Side-chain changes in a minibinder directed at Alba

The starting design was a 91-residue minibinder modelled against the DNA/RNA-binding protein Alba from Thermoprotei, with its first two helices lying across a largely helical face of the target. All structures and changes in binding described here were computed, and none was checked by experiment.

Target sequence: MGEESKITIGNKPLIDYIVSLAILFNQGIRRIIIRGSGDKISKAIAVYNALKERMGDAVKLNDVRIGSENRRGRMVSYIEIVVEKVL

Starting design: DEEDEDEEDEEEAEEFLRRFINFVKNNKNLSKLIAKILFEALVEYILKVGGGKVPKSLAKTAITLMAKAAGLEDSSTYKKTEKELNEVLDQ

This is the structural model for those sequences.
């Protein structure tokens, strides 16, 4: 894979996403986008907060993107939280 | 919207634990920081889900393997954590 990956938040337990992020970082991915849309926006933030709690200064909040997109005629809000492994 | 989640929780726990075990067995170059993060995530998962919904032998296997990978096997913190997890799992 490249130096960037995206994880879209769904219905899996929060810890499953933390494990996936940690595995990607261990494989050499340096930047990960945590994406949540609609009712998953708060969960995407929770995943980031849990990641930061565990990794501390080893991870950096690189960017936060917010907006909405048209999905089959409906506007759906989203968040993309860009995290980068330091060192 | 139908609600039908109880049996899937046990299957999710088994799948999650098997993935942990396979990951550790297949990754000999796991950094200690990442191994520690994964160990702590595993502990939190088992405590949160509870012993009745977690396959006991898989959980104990995963805990032991992750502690070895993280270099925590001989620490007093790990021994206290192991005791606490065994109490939850044996209940």
């Amino acid at each position: 894979m490249g130096e960037e990956s995206k994880i879209t938040i769904g219905n899996k337990p929060l810890i499953d996403y933390i494990v996936s992020l940690a595995i990607l970082f261990n494989q050499g991915i340096r930047r990960i986008i945590i994406r949540g849309s609609g009712d998953k926006i708060s969960k995407a933030i929770a995943v980031y907060n849990a990641l930061k709690e565990r990794m501390g200064d080893a991870v950096k909040l690189n960017d936060v993107r917010i907006g909405s997109e048209n999905r089959r005629g409906r506007m759906v809000s989203y968040i993309e939280i860009v995290v980068e492994k330091v060192l | 919207d139908e609600e039908d989640e109880d049996e899937e929780d046990e299957e999710e726990a088994e799948e999650f634990l098997r993935r942990f075990i396979n990951f550790v067995k297949n990754n000999k170059n796991l950094s200690k920081l990442i191994a520690k993060i994964l160990f702590e995530a595993l502990v939190e998962y088992i405590l949160k889900v509870g012993g009745g919904k977690v396959p006991k032998s898989l959980a104990k296997t995963a805990i032991t393997l992750m502690a070895k990978a993280a270099g925590l096997e001989d620490s007093s913190t790990y021994k206290k954590t192991e005791k606490e997890l065994n109490e939850v799992l044996d209940q």

From helix 1, the binder's F16, F20 and F23 covered the target's I15, D16, V19 and I23, while its R19 formed a salt bridge with target D16. The following loop met target N26. Helix 2 laid I34, I37, L38, A41 and Y45 along a surface comprising target I15, V19, A22, N26, R54 and M55, and its E44 paired with target R54. Edits below always refer to the binder.

The first candidate combined N27T, at a loop residue that grazed target N26, with Y45K, at the tyrosine resting on target I15. Versus the starting design, it was predicted to bind better, and both edits were kept. T27 remained peripheral, but K45 formed a salt bridge with target D16. Pairing with this acid plausibly repaid the loss of the ring, although the two edits were not separated.

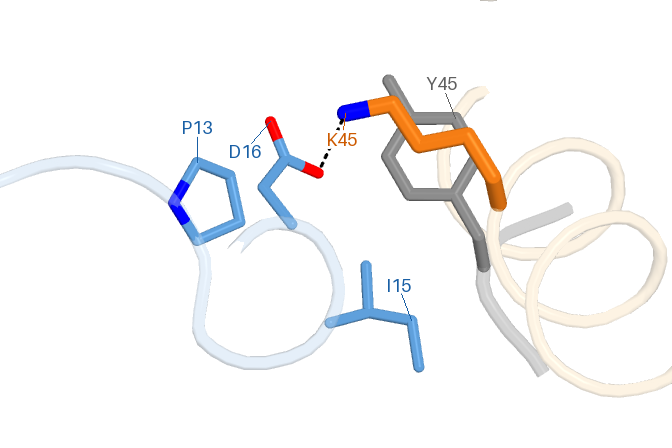
Y45K beside target P13, I15 and D16, with the old side chain gray, the new one orange and target residues blue. These views use one predicted model apiece and draw its polar contacts as dashes; a bond that most other predictions lack is treated as absent in the text.

Next came F23Y, at the ring lying on target I23, and S31D, at a loop residue with a backbone hydrogen bond to target N26. The modelled interaction gained strength over the best design so far, and both edits were carried forward. D31 preserved the backbone bond, while Y23 kept its packing and added a hydrogen bond to target N26. Tyrosine seemed to suit a spot where a hydrophobic surface meets a polar rim.

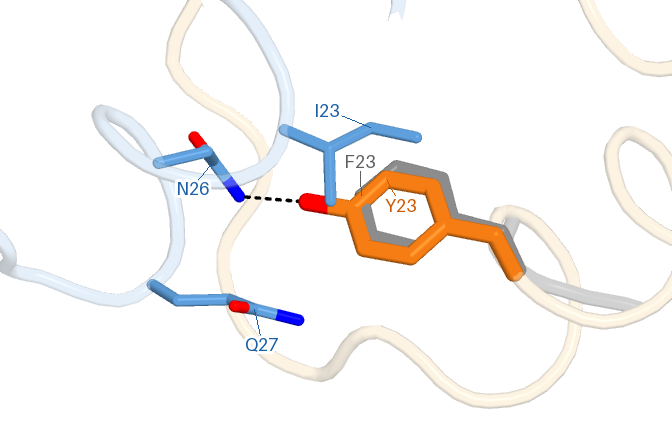
F23Y with target I23, N26 and Q27.

E8Q, L30D and A41V altered an acid near target D16, a leucine brushing target N26 and an alanine against target I15. This binder underperformed the best design so far in the prediction and was set aside. Q8 made no lasting contact, D30 remained marginal, and V41 additionally reached target V19 and R54. Binder D31 gained a salt bridge with target K85, but it and binder N29 lost their backbone bonds to target N26, which may have outweighed the gains.

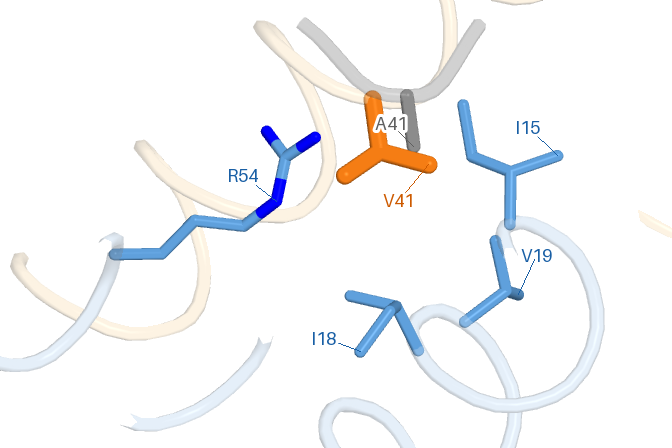
A41V among target I15, I18, V19 and R54.

The following candidate carried D4F, in the N-terminal loop where the aspartate skimmed target N11; N29K, at a residue backbone-bonded to target N26; and M66I, in helix 3 away from the interface. With these edits, binding would probably be improved, so all three were retained. K29 kept the backbone bond and I66 stayed clear of the target. F4 settled against target K43, suggesting that the ring gave the loop a nonpolar foothold.

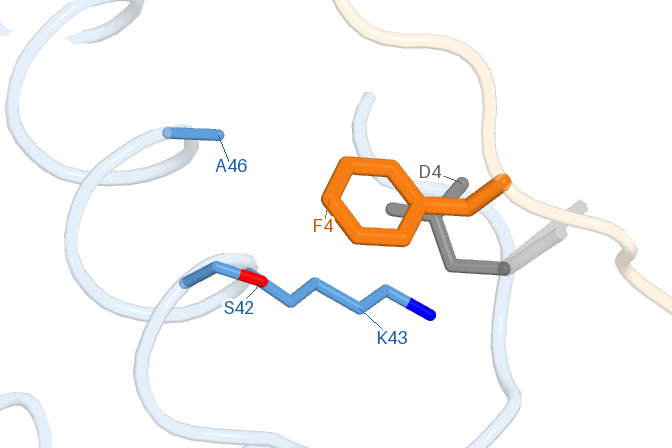
D4F near target S42, K43 and A46.

Y23I replaced the tyrosine that touched target I23 and Q27 and hydrogen-bonded to target N26, while K45A replaced the partner of target D16. Per the model, the pair probably lowered affinity, and it was dropped. The new isoleucine reached only target I23, A45 touched nothing consistently, and the binder shifted on the target. Losing a polar anchor at each end of the site was the likely cause.

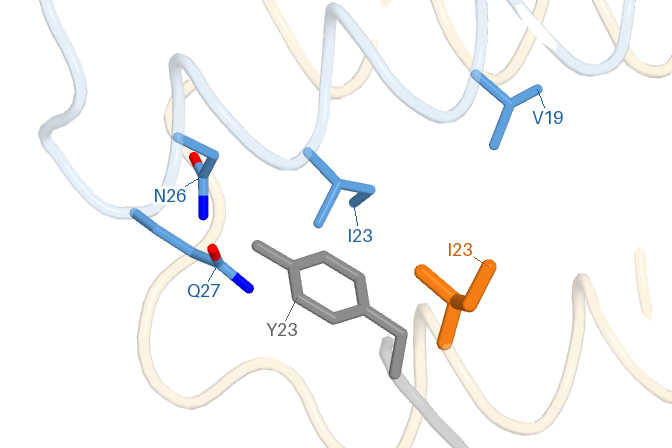
Y23I with target V19, I23, N26 and Q27.

D6E, E8K and E44L changed three acids: D6 then paired with target K43, E8 grazed target P13, and E44 lay on target I15 while bridging to target R54. Following these edits, the complex showed greatly impaired predicted binding, and they were discarded. E6 and K8 both disengaged, and L44 kept only the contact with target I15. Binder E40 took over target R54, but apparently could not compensate for the two broken salt bridges.

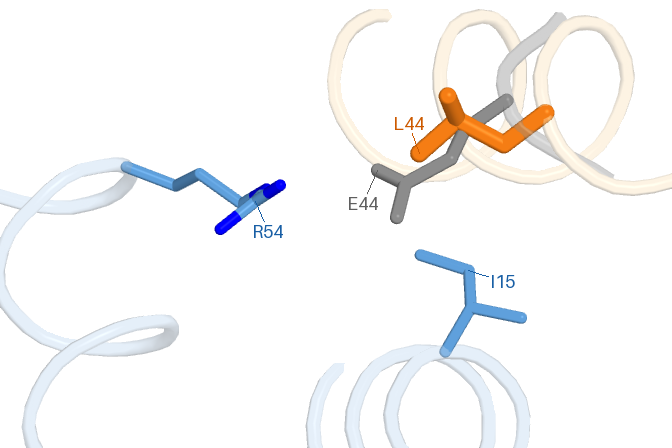
E44L beside target I15 and R54.

R19K, L30I and I63L were conservative exchanges, at an arginine now near the like-charged target K12, a leucine against target N26, and a helix 3 residue without target contact. Versus the best design so far, this candidate was computed to bind better and took its place. All three positions kept their previous relation to the target, so the contacts did not explain the gain.

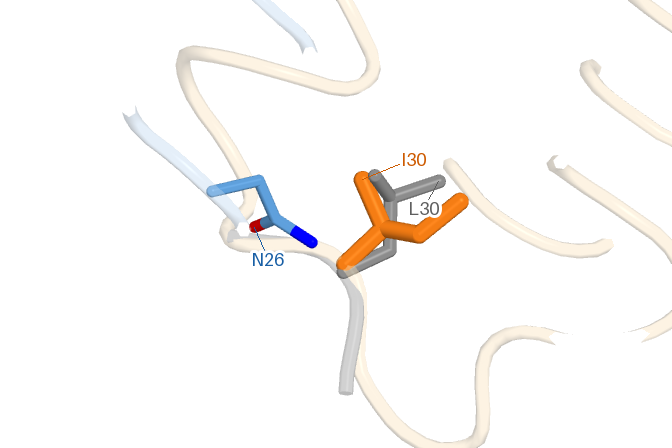
L30I next to target N26.

D6N neutralised an aspartate that by then only brushed target N11 and P13, and L33W enlarged a helix 2 leucine at the edge of target R54, M55 and A58. The predicted interaction lost much of its strength against the best design so far, and neither edit was kept. W33 packed against target M55 and A58, but N6 disengaged and binder F4 left the patch it had occupied on target S42, K43 and A46. Release of the N-terminal loop probably cost more than the tryptophan added.

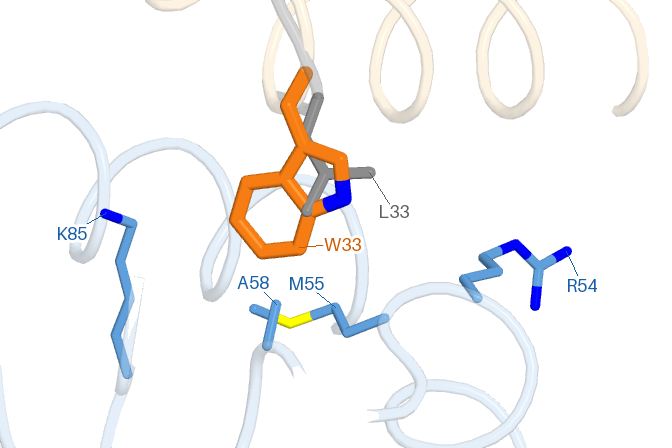
L33W with target R54, M55, A58 and K85.

Another candidate joined Y23M, at the tyrosine bonded to target N26, with I30L and I34V, at isoleucines lying against that same asparagine and, for I34, target A22. It underperformed the best design so far in the model and was rejected. M23 contacted target V19 and I23 but lost the hydrogen bond, L30 drew back, and V34 kept its partners with a smaller side chain. Together these changes probably loosened the hold on target N26.

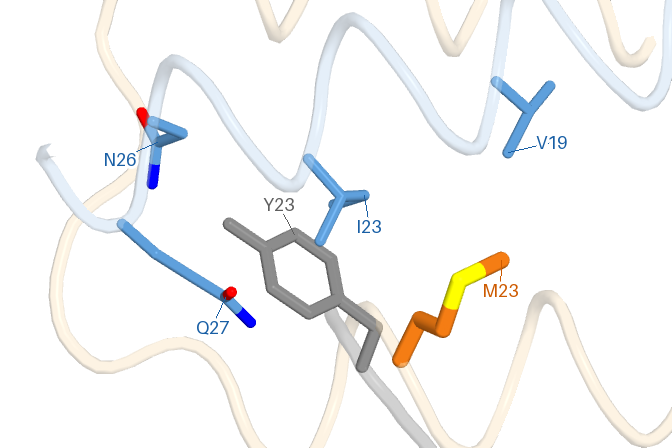
Y23M with target V19, I23, N26 and Q27.

Y23H put a different ring at the position spanning target I23, N26 and Q27, alongside K36R at a helix 2 residue with no stable contact. Were these edits made, predicted binding would probably be compromised, so they were not adopted. R36 stayed off the target. H23 still covered target I23 and Q27 but made no bond to target N26, perhaps because histidine is shorter, and binder K29 lost its backbone bond there too.

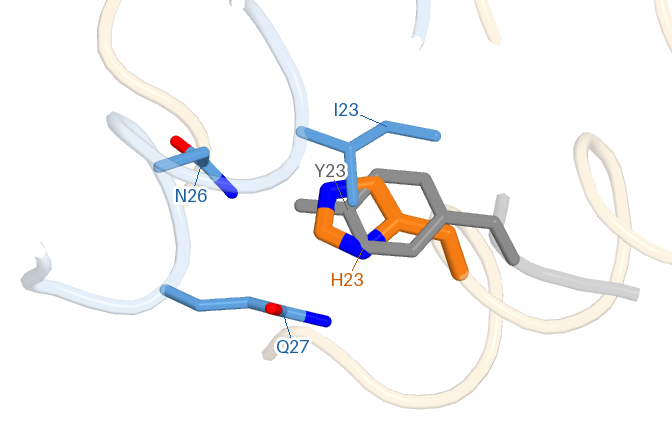
Y23H, from the candidate with K36R, beside target I23, N26 and Q27.

The same Y23H edit was then paired with E11K, at a helix 1 glutamate that did not engage the target. Per the model, this probably lowered affinity sharply, and it too was dropped. H23 again lacked the hydrogen bond, and although K11 made no contact, binder F4 left its patch and binder E12 approached the like-charged target D16. The charge reversal may have disturbed the N-terminal loop indirectly.

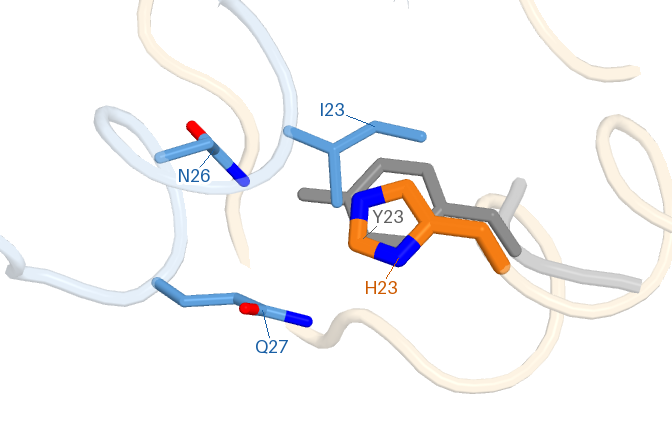
Y23H, from the candidate with E11K, beside target I23, N26 and Q27.

Y23H was also combined with A69K, at a helix 3 alanine off the interface. Following these edits, the modelled complex showed impaired binding, and the best design so far stood. K69 touched nothing, and H23 held only target I23. Every replacement of Y23 had lost the bond to target N26 and accompanied weaker predicted binding, which pointed to the hydroxyl, though none was made alone.

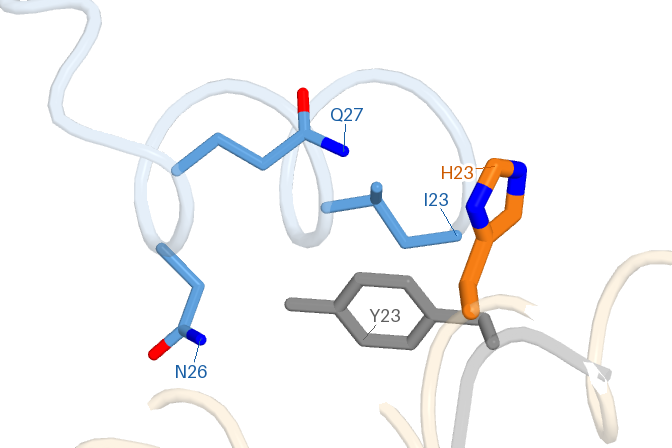
Y23H, from the candidate with A69K, beside target I23, N26 and Q27.

T27V, A41E and E44L changed the threonine skimming target N26, the alanine on target I15, and the glutamate contacting target I15 and R54. Versus the best design so far, the candidate was expected to bind worse and was not kept. V27 remained peripheral. E41 took up the salt bridge with target R54, while L44 made only glancing contact. The relocated acid lay against target I18 and V19, hydrophobic neighbours that probably suited it poorly.

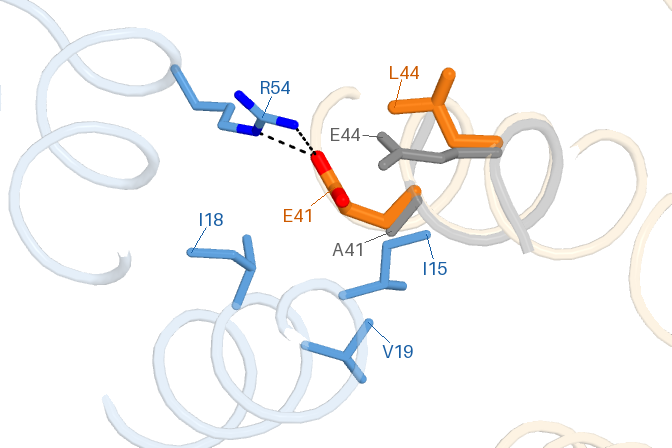
A41E and E44L among target I15, I18, V19 and R54.

F4Y added a hydroxyl to the ring on target S42, K43 and A46, and L38M replaced the helix 2 leucine on target V19. The computed interaction roughly kept the strength of the best design so far, which remained in place. Y4 hydrogen-bonded to target S42 but gave up target A46, and M38 moved to target I23. Each edit appeared to trade one contact for another.

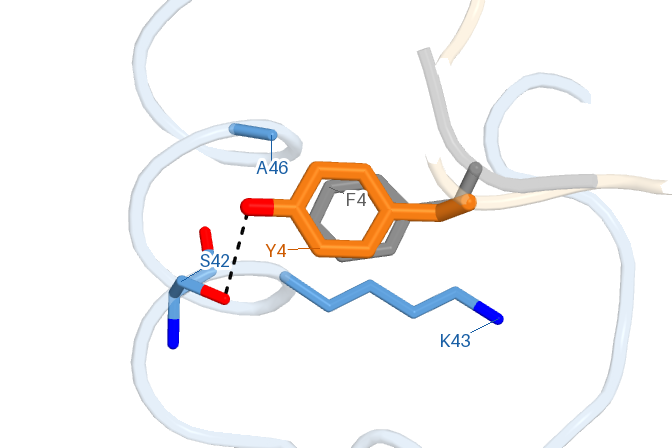
F4Y with target S42, K43 and A46.

E8R, K29I and I34V altered the glutamate on target P13 near target D16, the lysine backbone-bonded to target N26, and the isoleucine on target A22 and N26. This binder fell far short of the best design so far in the prediction and was discarded. V34 kept its partners, and the backbone bond passed from position 29 to binder K28. R8 found no partner despite the nearby target acid, and binder F4 again lost its patch, suggesting that an unsettled N-terminal loop contributed.

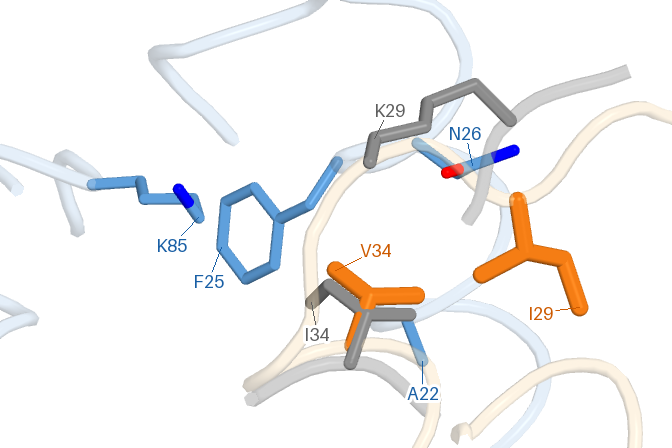
I34V and K29I near target A22, F25, N26 and K85.

D6Q and L33M revisited the aspartate brushing target N11 and P13 and the leucine bordering target R54, M55 and A58. With these edits, predicted binding would probably be about unchanged, and they were not carried forward. Q6 still grazed target N11, M33 packed against target M55 and A58, and binder F4 stayed put. Position 6 therefore did not seem to require a charge, and extra packing at position 33 brought no evident benefit.

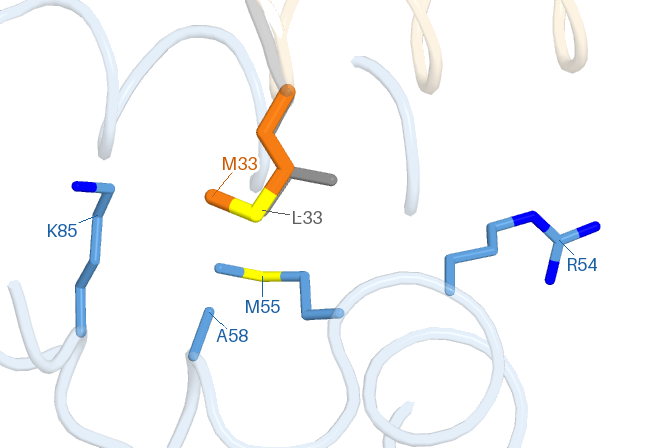
L33M with target R54, M55, A58 and K85.

The best design overall carried D4F, R19K, F23Y, N27T, N29K, L30I, S31D, Y45K, I63L and M66I. It was predicted to bind far better than the starting design, with a confidently modelled interface.

Final design: DEEFEDEEDEEEAEEFLRKFINYVKNTKKIDKLIAKILFEALVEKILKVGGGKVPKSLAKTALTLIAKAAGLEDSSTYKKTEKELNEVLDQ

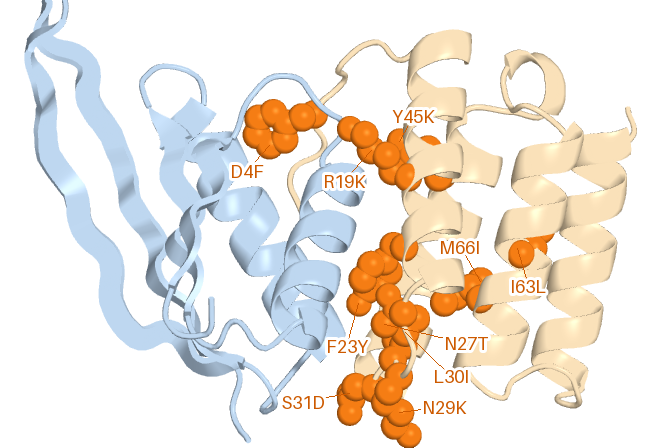
The final complex, with the target pale blue, the binder pale orange and side chains that differ from the start as orange spheres.

Because edits always came in groups, the preferences of single positions remained inferences. The predictions favored a hydrophobic centre, with binder F16, I34, L38 and a small A41 covering target I15, V19 and A22. At one end, they favored enclosing target N26 with a tyrosine at position 23, an isoleucine at 30 and backbone bonds from 29 and 31. At the other, they favored a glutamate at 44 for target R54, a lysine at 45 for target D16, and an aromatic ring at 4 against target S42 and K43.

Changes to avoid, by the same predictions, included removing the Y23 hydroxyl, breaking those two salt bridges, enlarging A41 and shortening I34. Positive charges at binder positions 8 or 11 appeared only in candidates with large predicted losses, as did displacement of F4, and new contacts elsewhere did not make up for them.